Designing a nanobody against a DUF2218 protein

The target was a bacterial DUF2218 domain-containing protein.

Target sequence: MTTVRADVRTDTPARWAKQLASHLGRKLTQEETPSGPQVVMDGEHGSARCLMDTTRPDVLRLEVEGSSPEVAERLTHVVGSHLERFGQKAGLVVEWHTP

Starting nanobody, numbered sequentially along the chain: EVQLVESGGGVVQPGGSLRLSCAASGFTLSTYITYWYRQAAGIERELIASIGKSGVTYYVDSVKGRFTISRDNSENTMYLQMNSLRAEDTGLYYCAKIEISPSIESLFRPKGGRVWGQGTLVTVSS

Structure prediction before any mutation:
Amino acid sequence: MTTVRADVRTDTPARWAKQLASHLGRKLTQEETPSGPQVVMDGEHGSARCLMDTTRPDVLRLEVEGSSPEVAERLTHVVGSHLERFGQKAGLVVEWHTP
Amino acid sequence: EVQLVESGGGVVQPGGSLRLSCAASGFTLSTYITYWYRQAAGIERELIASIGKSGVTYYVDSVKGRFTISRDNSENTMYLQMNSLRAEDTGLYYCAKIEISPSIESLFRPKGGRVWGQGTLVTVSS
Repeated sequence: MTTVRADVRTDTPARWAKQLASHLGRKLTQEETPSGPQVVMDGEHGSARCLMDTTRPDVLRLEVEGSSPEVAERLTHVVGSHLERFGQKAGLVVEWHTP
Repeated sequence: EVQLVESGGGVVQPGGSLRLSCAASGFTLSTYITYWYRQAAGIERELIASIGKSGVTYYVDSVKGRFTISRDNSENTMYLQMNSLRAEDTGLYYCAKIEISPSIESLFRPKGGRVWGQGTLVTVSS
């Protein structure tokens, strides 16, 4: 399993999480968790999920877990690119790291 | 032409260290996700580490804490620092790049073509 995390500074984490989960949910399975929405992919070449943790008011924490490094990296790229596009005017920056 | 060239392999005792280099030409390393693989005799190549466009790193459990992947963008070169080497680390080490699209649809495509280097041999012998 591969885990990567990004802490996105924002005063509206729930708003961004809802927008991101709704958009990605067009192709991925959308789920709710106690910490916020989650999207899940399951495919021929592996599985991954991204939790959009909104439990803190000033940060959207993105946590990606994948069955392989390649699958995790693909999901982090897709998630990060879409969120940065949505939040371009708000200056959102997605920087991934291993926890 | 797009090219990756590995170097830095050699013979080392268990517990020793080596630093591998992967020099890229014909493309900019930092615009791709790039990988280190290794291949032991009689086994398929296995992924061991990767570094993403923003510098995010990944390691498989068997090397985590012992190996460190890094990138020098000014030299267009990726490195693998290998510490605490063990006999099971013996093999040919390859670097590779893969194009990844930001589209949601790209998550479901088969693995795209890889560009590989020629490999550099690491032998850990007691």

All structures and binding changes described here were computed predictions, not measurements.

As far as predicted binding went, swapping E to D at position 105, in the nanobody's CDR3 loop, was about neutral. The swap shortened the side chain and kept its negative charge. Neither version had a reliable placement on the target, so no contacts could be compared, and the starting sequence remained the working design.

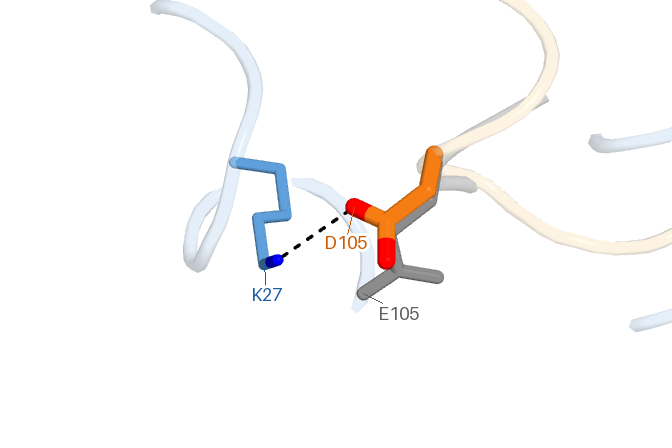
E to D at binder position 105, with the old side chain gray, the new one orange and target K27 blue. The close-ups each come from a single predicted structure, whose polar contacts are dashed; the description keeps to bonds found in a majority of the models.

Versus the working design, the variant with L to F at position 107, also in CDR3, was predicted to be the weaker binder. A larger, flat ring replaced a branched side chain, but without a dependable pose the loss could not be traced to a contact. Leucine stayed.

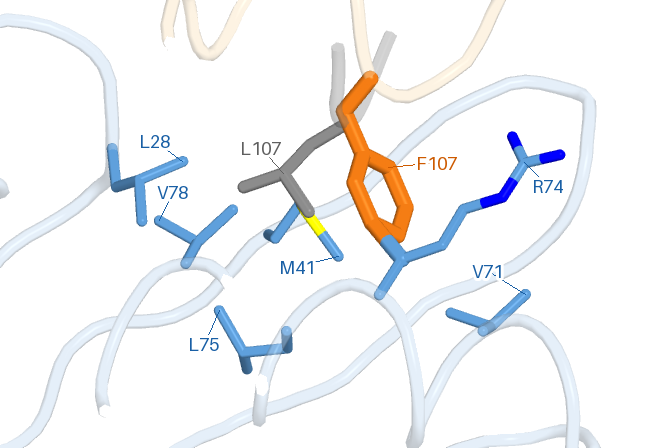
L to F at position 107, with target residues including L28, M41 and V78.

The modelled outcome of F to A at CDR3 position 108 was a loss of binding, and the swap was dropped. Alanine removed the whole aromatic ring, which suggested that the ring was useful, although its partners could not be identified.

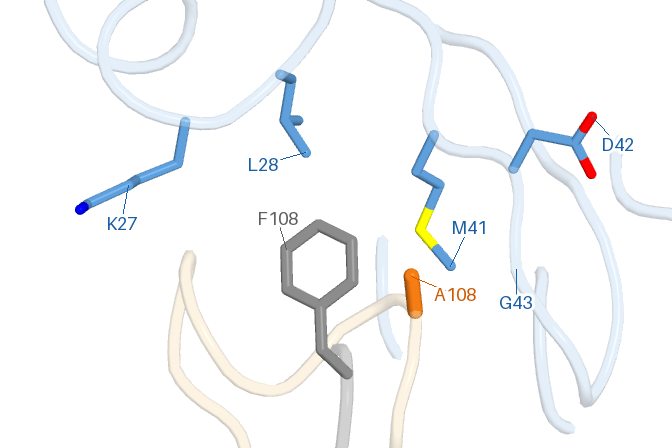
F to A at position 108, with target residues including K27, L28 and M41.

When I to A at CDR3 position 104 was introduced, predicted binding declined, so isoleucine was kept. Lost hydrophobic surface was a possible cause, but the binder's placement was too uncertain to confirm it.

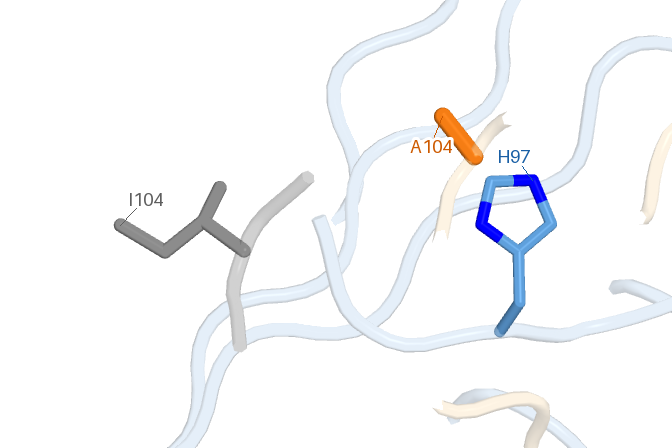
I to A at position 104, with the old binder laid onto the new pose and target H97 drawn.

Introducing L to Y at position 107 gave looser predicted binding. Tyrosine, like phenylalanine, brought a ring, this time with a hydroxyl. No trustworthy contacts explained the result, and the swap was set aside.

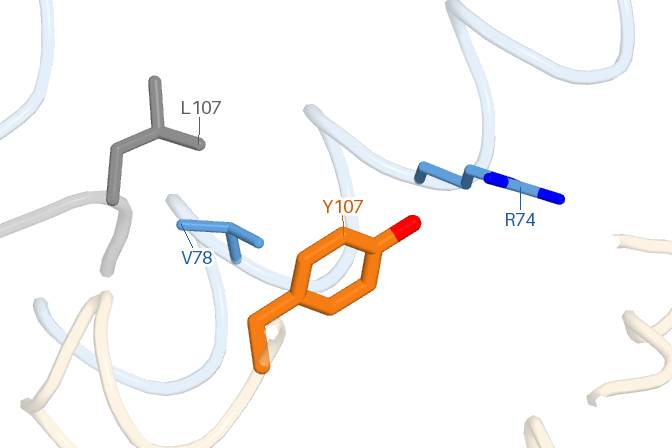
L to Y at position 107, with the old binder laid onto the new pose beside target R74 and V78.

For computed binding, L to M at position 107 was detrimental, and leucine again stayed. Methionine is hydrophobic and similar in size, but unbranched and more flexible. The pose remained unresolved, yet the result hinted that hydrophobicity alone was not enough here.

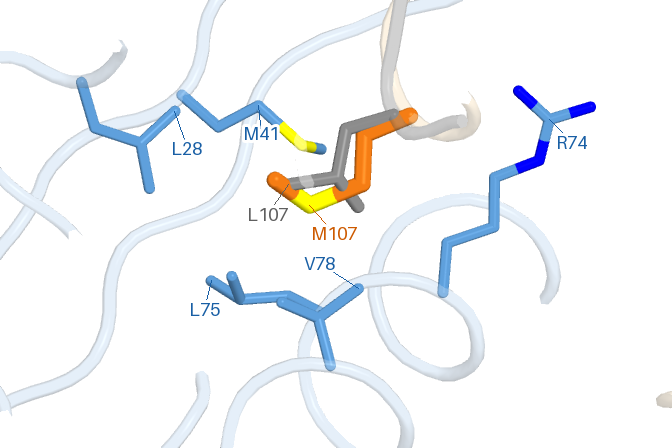
L to M at position 107, with target L28, M41, R74, L75 and V78.

Compared with the working design, the variant with L to D at position 107 was expected to bind more weakly and was discarded. A short, negatively charged side chain replaced a nonpolar one, with no credible pose to show what it met.

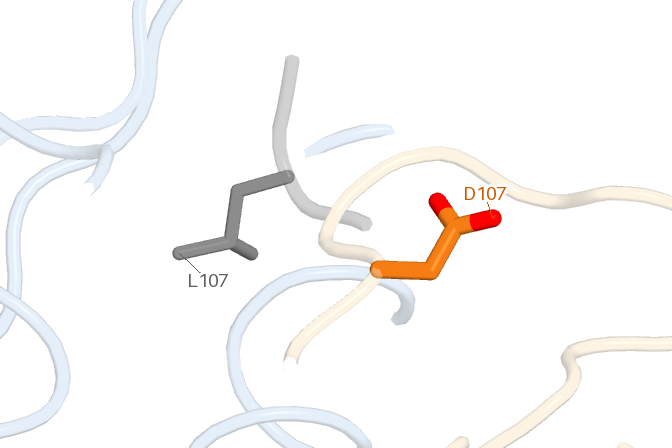
L to D at position 107, with the old binder laid onto the new pose and no target residue near enough to draw.

The predicted outcome of P to D at CDR3 position 102 was essentially no change. Aspartate added a charge and removed proline's restraint on the backbone, but the binder still lacked a well-defined placement. Proline was retained.

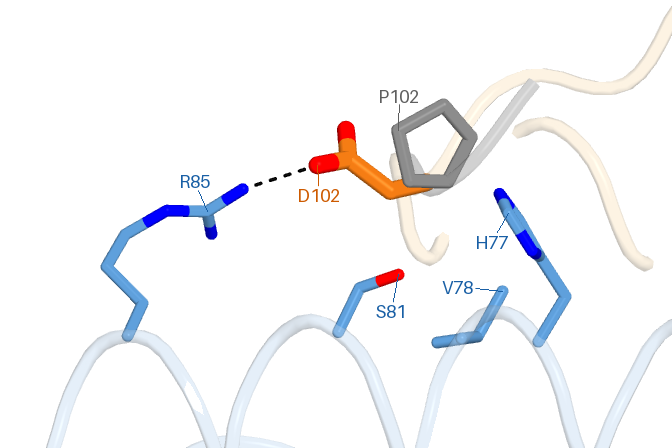
P to D at position 102, with target H77, V78, S81 and R85.

When L to K at position 107 was put into the working design, modelled binding fell, and the swap was rejected. Charges of both signs had now scored below leucine, although contacts could not yet say why.

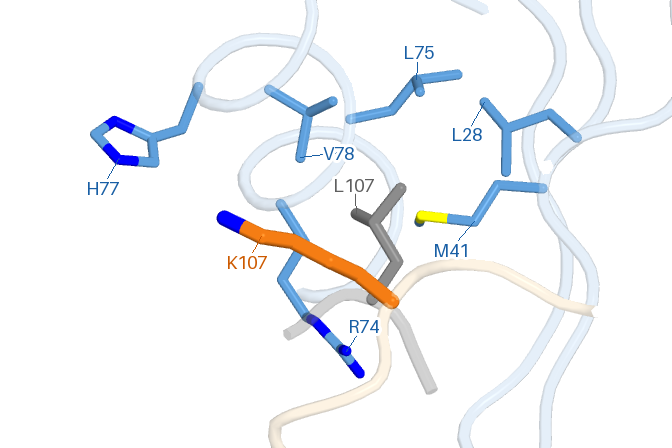
L to K at position 107, with target residues including L28, M41 and R74.

With S to K at CDR3 position 106, the prediction was looser binding. A small hydroxyl side chain became a long, positive one, and the uncertain pose left open whether size or charge mattered. The starting sequence was still the working design.

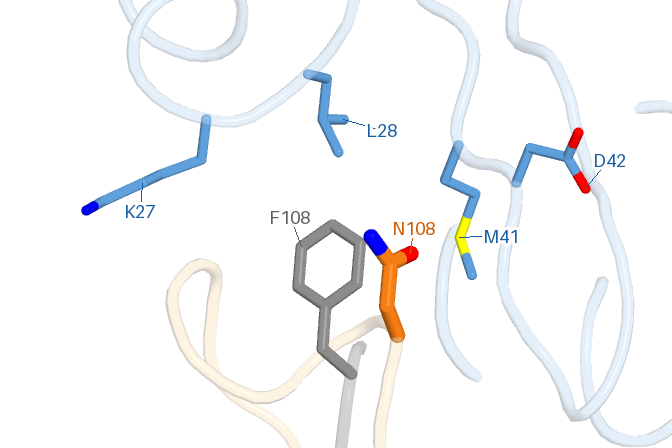
F to N at position 108, with target K27, L28, M41 and D42.

The swap of F to N at position 108, tried just before that change at position 106 and against the same working design, was detrimental to predicted binding and was not kept. Like alanine, polar asparagine lacked the large hydrophobic ring, a plausible shared cause that no reliable contacts could confirm.

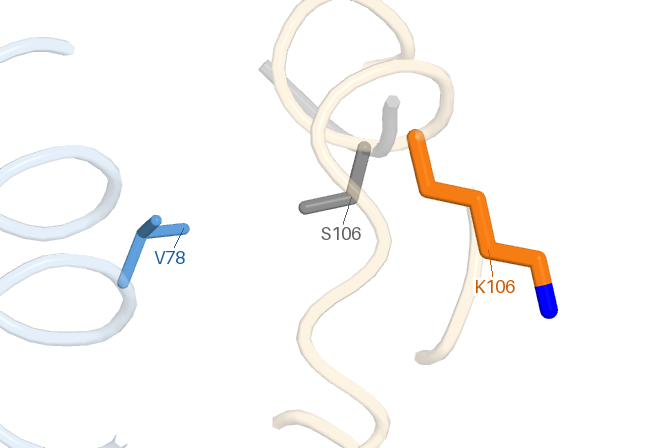
S to K at position 106, with target V78.

Versus the working design, the variant with K to R at position 53, in CDR2, was predicted to be the stronger binder. The complex now had a well-defined pose, in which binder R53 formed a hydrogen bond to target H77. Both side chains are positive, so the benefit probably came from arginine's longer reach and its several hydrogen bond donors. This variant became the working design.

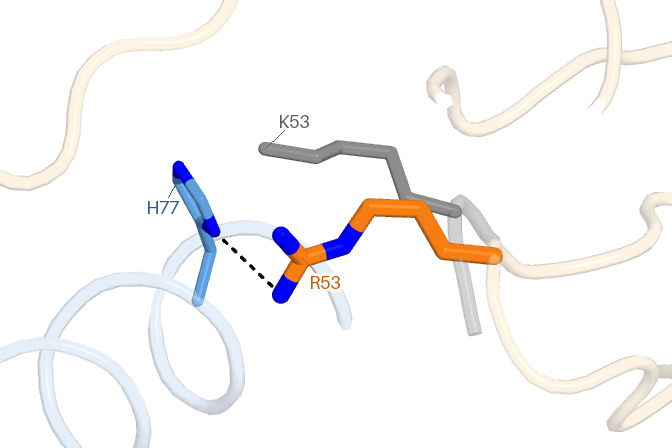
K to R at position 53, with target H77.

The computed outcome of L to N at position 107 was a large loss of binding. In the working design, binder L107 nestled among target L28, M41, R74, L75 and V78, a mostly hydrophobic patch. With asparagine the reliable pose disappeared, so leucine was kept. Together with the earlier swaps here, this suggested a need for both nonpolar character and leucine's shape, since rings and methionine had also lost ground.

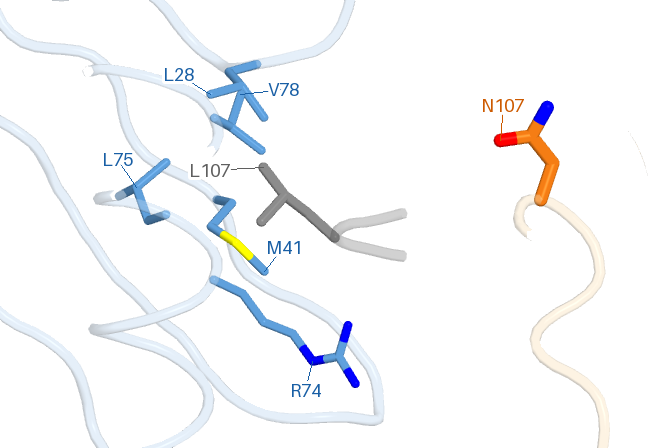
L to N at position 107, laid onto the earlier pose with target L28, M41, R74, L75 and V78.

When I to M at position 33, in CDR1, was introduced, predicted binding improved greatly. Binder I33 had touched only target E73, whereas M33 lay against P69, E70 and E73. The longer, flexible chain probably reached further along this helix, covering the proline ring and the nonpolar stems of the glutamates. Elsewhere, binder S54 gained contact with target W96, and binder Y58 lost contact with target T2. The swap was carried forward alongside R53.

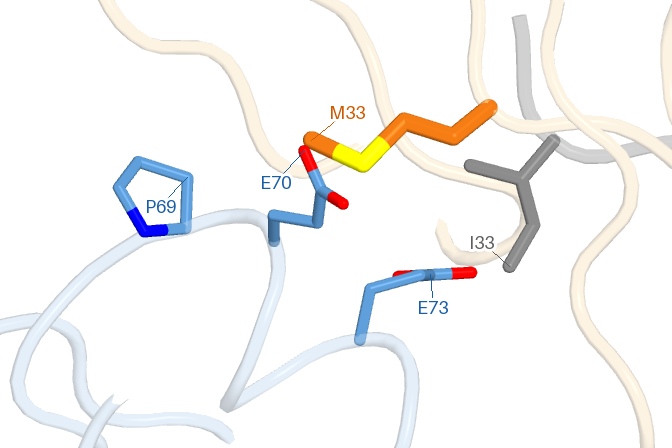
I to M at position 33, with target P69, E70 and E73.

Introducing S to R at CDR2 position 54 gave much looser modelled binding. Binder S54 had hydrogen bonded to target E73 and rested against W96, but R54 only grazed target V93 and E95. The pose shifted: binder M33 left target P69 and E70, and binder Y35 lost its hydrogen bond to E70, while binder Y58 regained target T2. Arginine was probably too bulky for the space that serine occupied, and serine stayed.

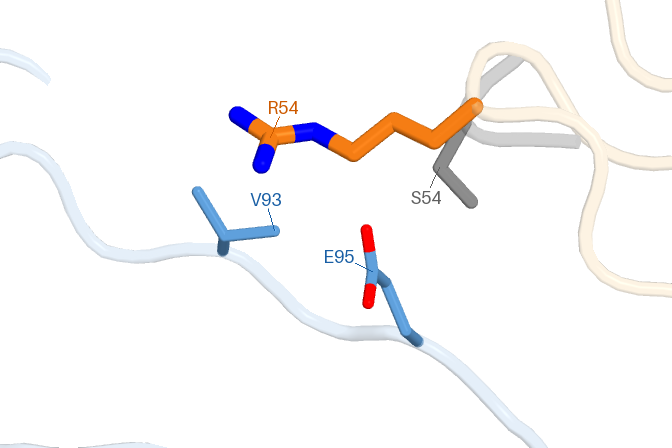
S to R at position 54, with the old binder laid onto the new pose beside target V93 and E95.

As far as predicted binding went, P to N at CDR3 position 110 was strongly detrimental. Binder P110 had packed against target H45 and R74, and the variant could no longer be placed with confidence. Proline may have supplied both a compact packing surface and a restraint on the loop's shape. It was retained.

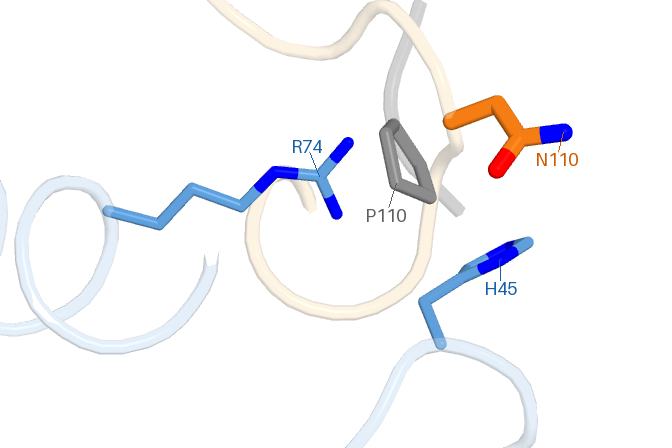
P to N at position 110, with target H45 and R74.

Against the working design, the variant with I to V at CDR3 position 98 was predicted to bind more strongly, and it was adopted. Binder I98 had packed against target E70, whereas the smaller V98 only brushed E70 and R74. Lighter contact did not itself explain the gain, though removing one carbon may have eased crowding.

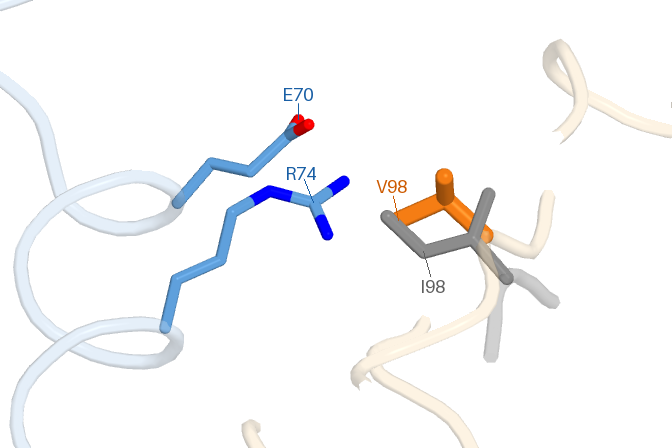
I to V at position 98, with target E70 and R74.

The best design overall combined K to R at position 53, I to M at position 33 and I to V at position 98. Its predicted binding was far better than that of the start.

Final sequence: EVQLVESGGGVVQPGGSLRLSCAASGFTLSTYMTYWYRQAAGIERELIASIGRSGVTYYVDSVKGRFTISRDNSENTMYLQMNSLRAEDTGLYYCAKVEISPSIESLFRPKGGRVWGQGTLVTVSS

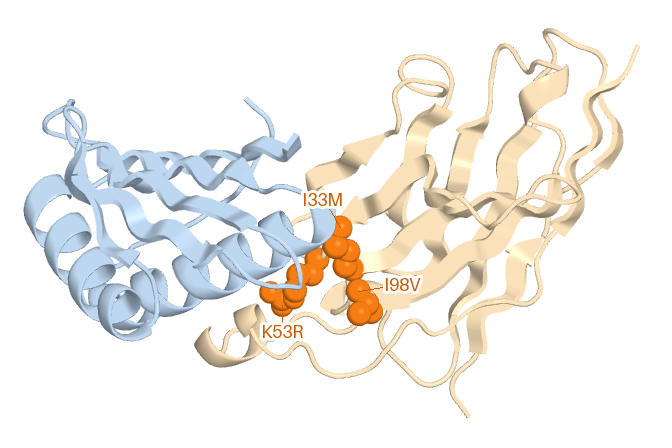
The final complex, with the target pale blue, the binder pale orange and the changed side chains as orange spheres.

The predictions favored a binder that covered the target's helical stretch from P69 to H77 with both packing and polar contacts. That meant a long, flexible methionine at binder position 33, an arginine at 53 to hydrogen bond with target H77, and a small serine at 54 to hydrogen bond with target E73. Valine was preferred to isoleucine at 98. Binder Y35 and R114 engaged target E70 through a hydrogen bond and a salt bridge, and binder I100 lay against target E73, R74 and H77, although these positions were never varied.

The predictions also favored nonpolar side chains along CDR3: leucine at 107 for the patch around target L28, M41, L75 and V78, isoleucine at 104 against target L24, K27 and H82, phenylalanine at 108 against target L28, and proline at 110 against target H45 and R74. The changes to avoid, by these predictions, were aromatic, polar, charged or methionine replacements at 107, trimming 104, removing the ring at 108 or 110, and placing long, positive side chains at 54 or 106.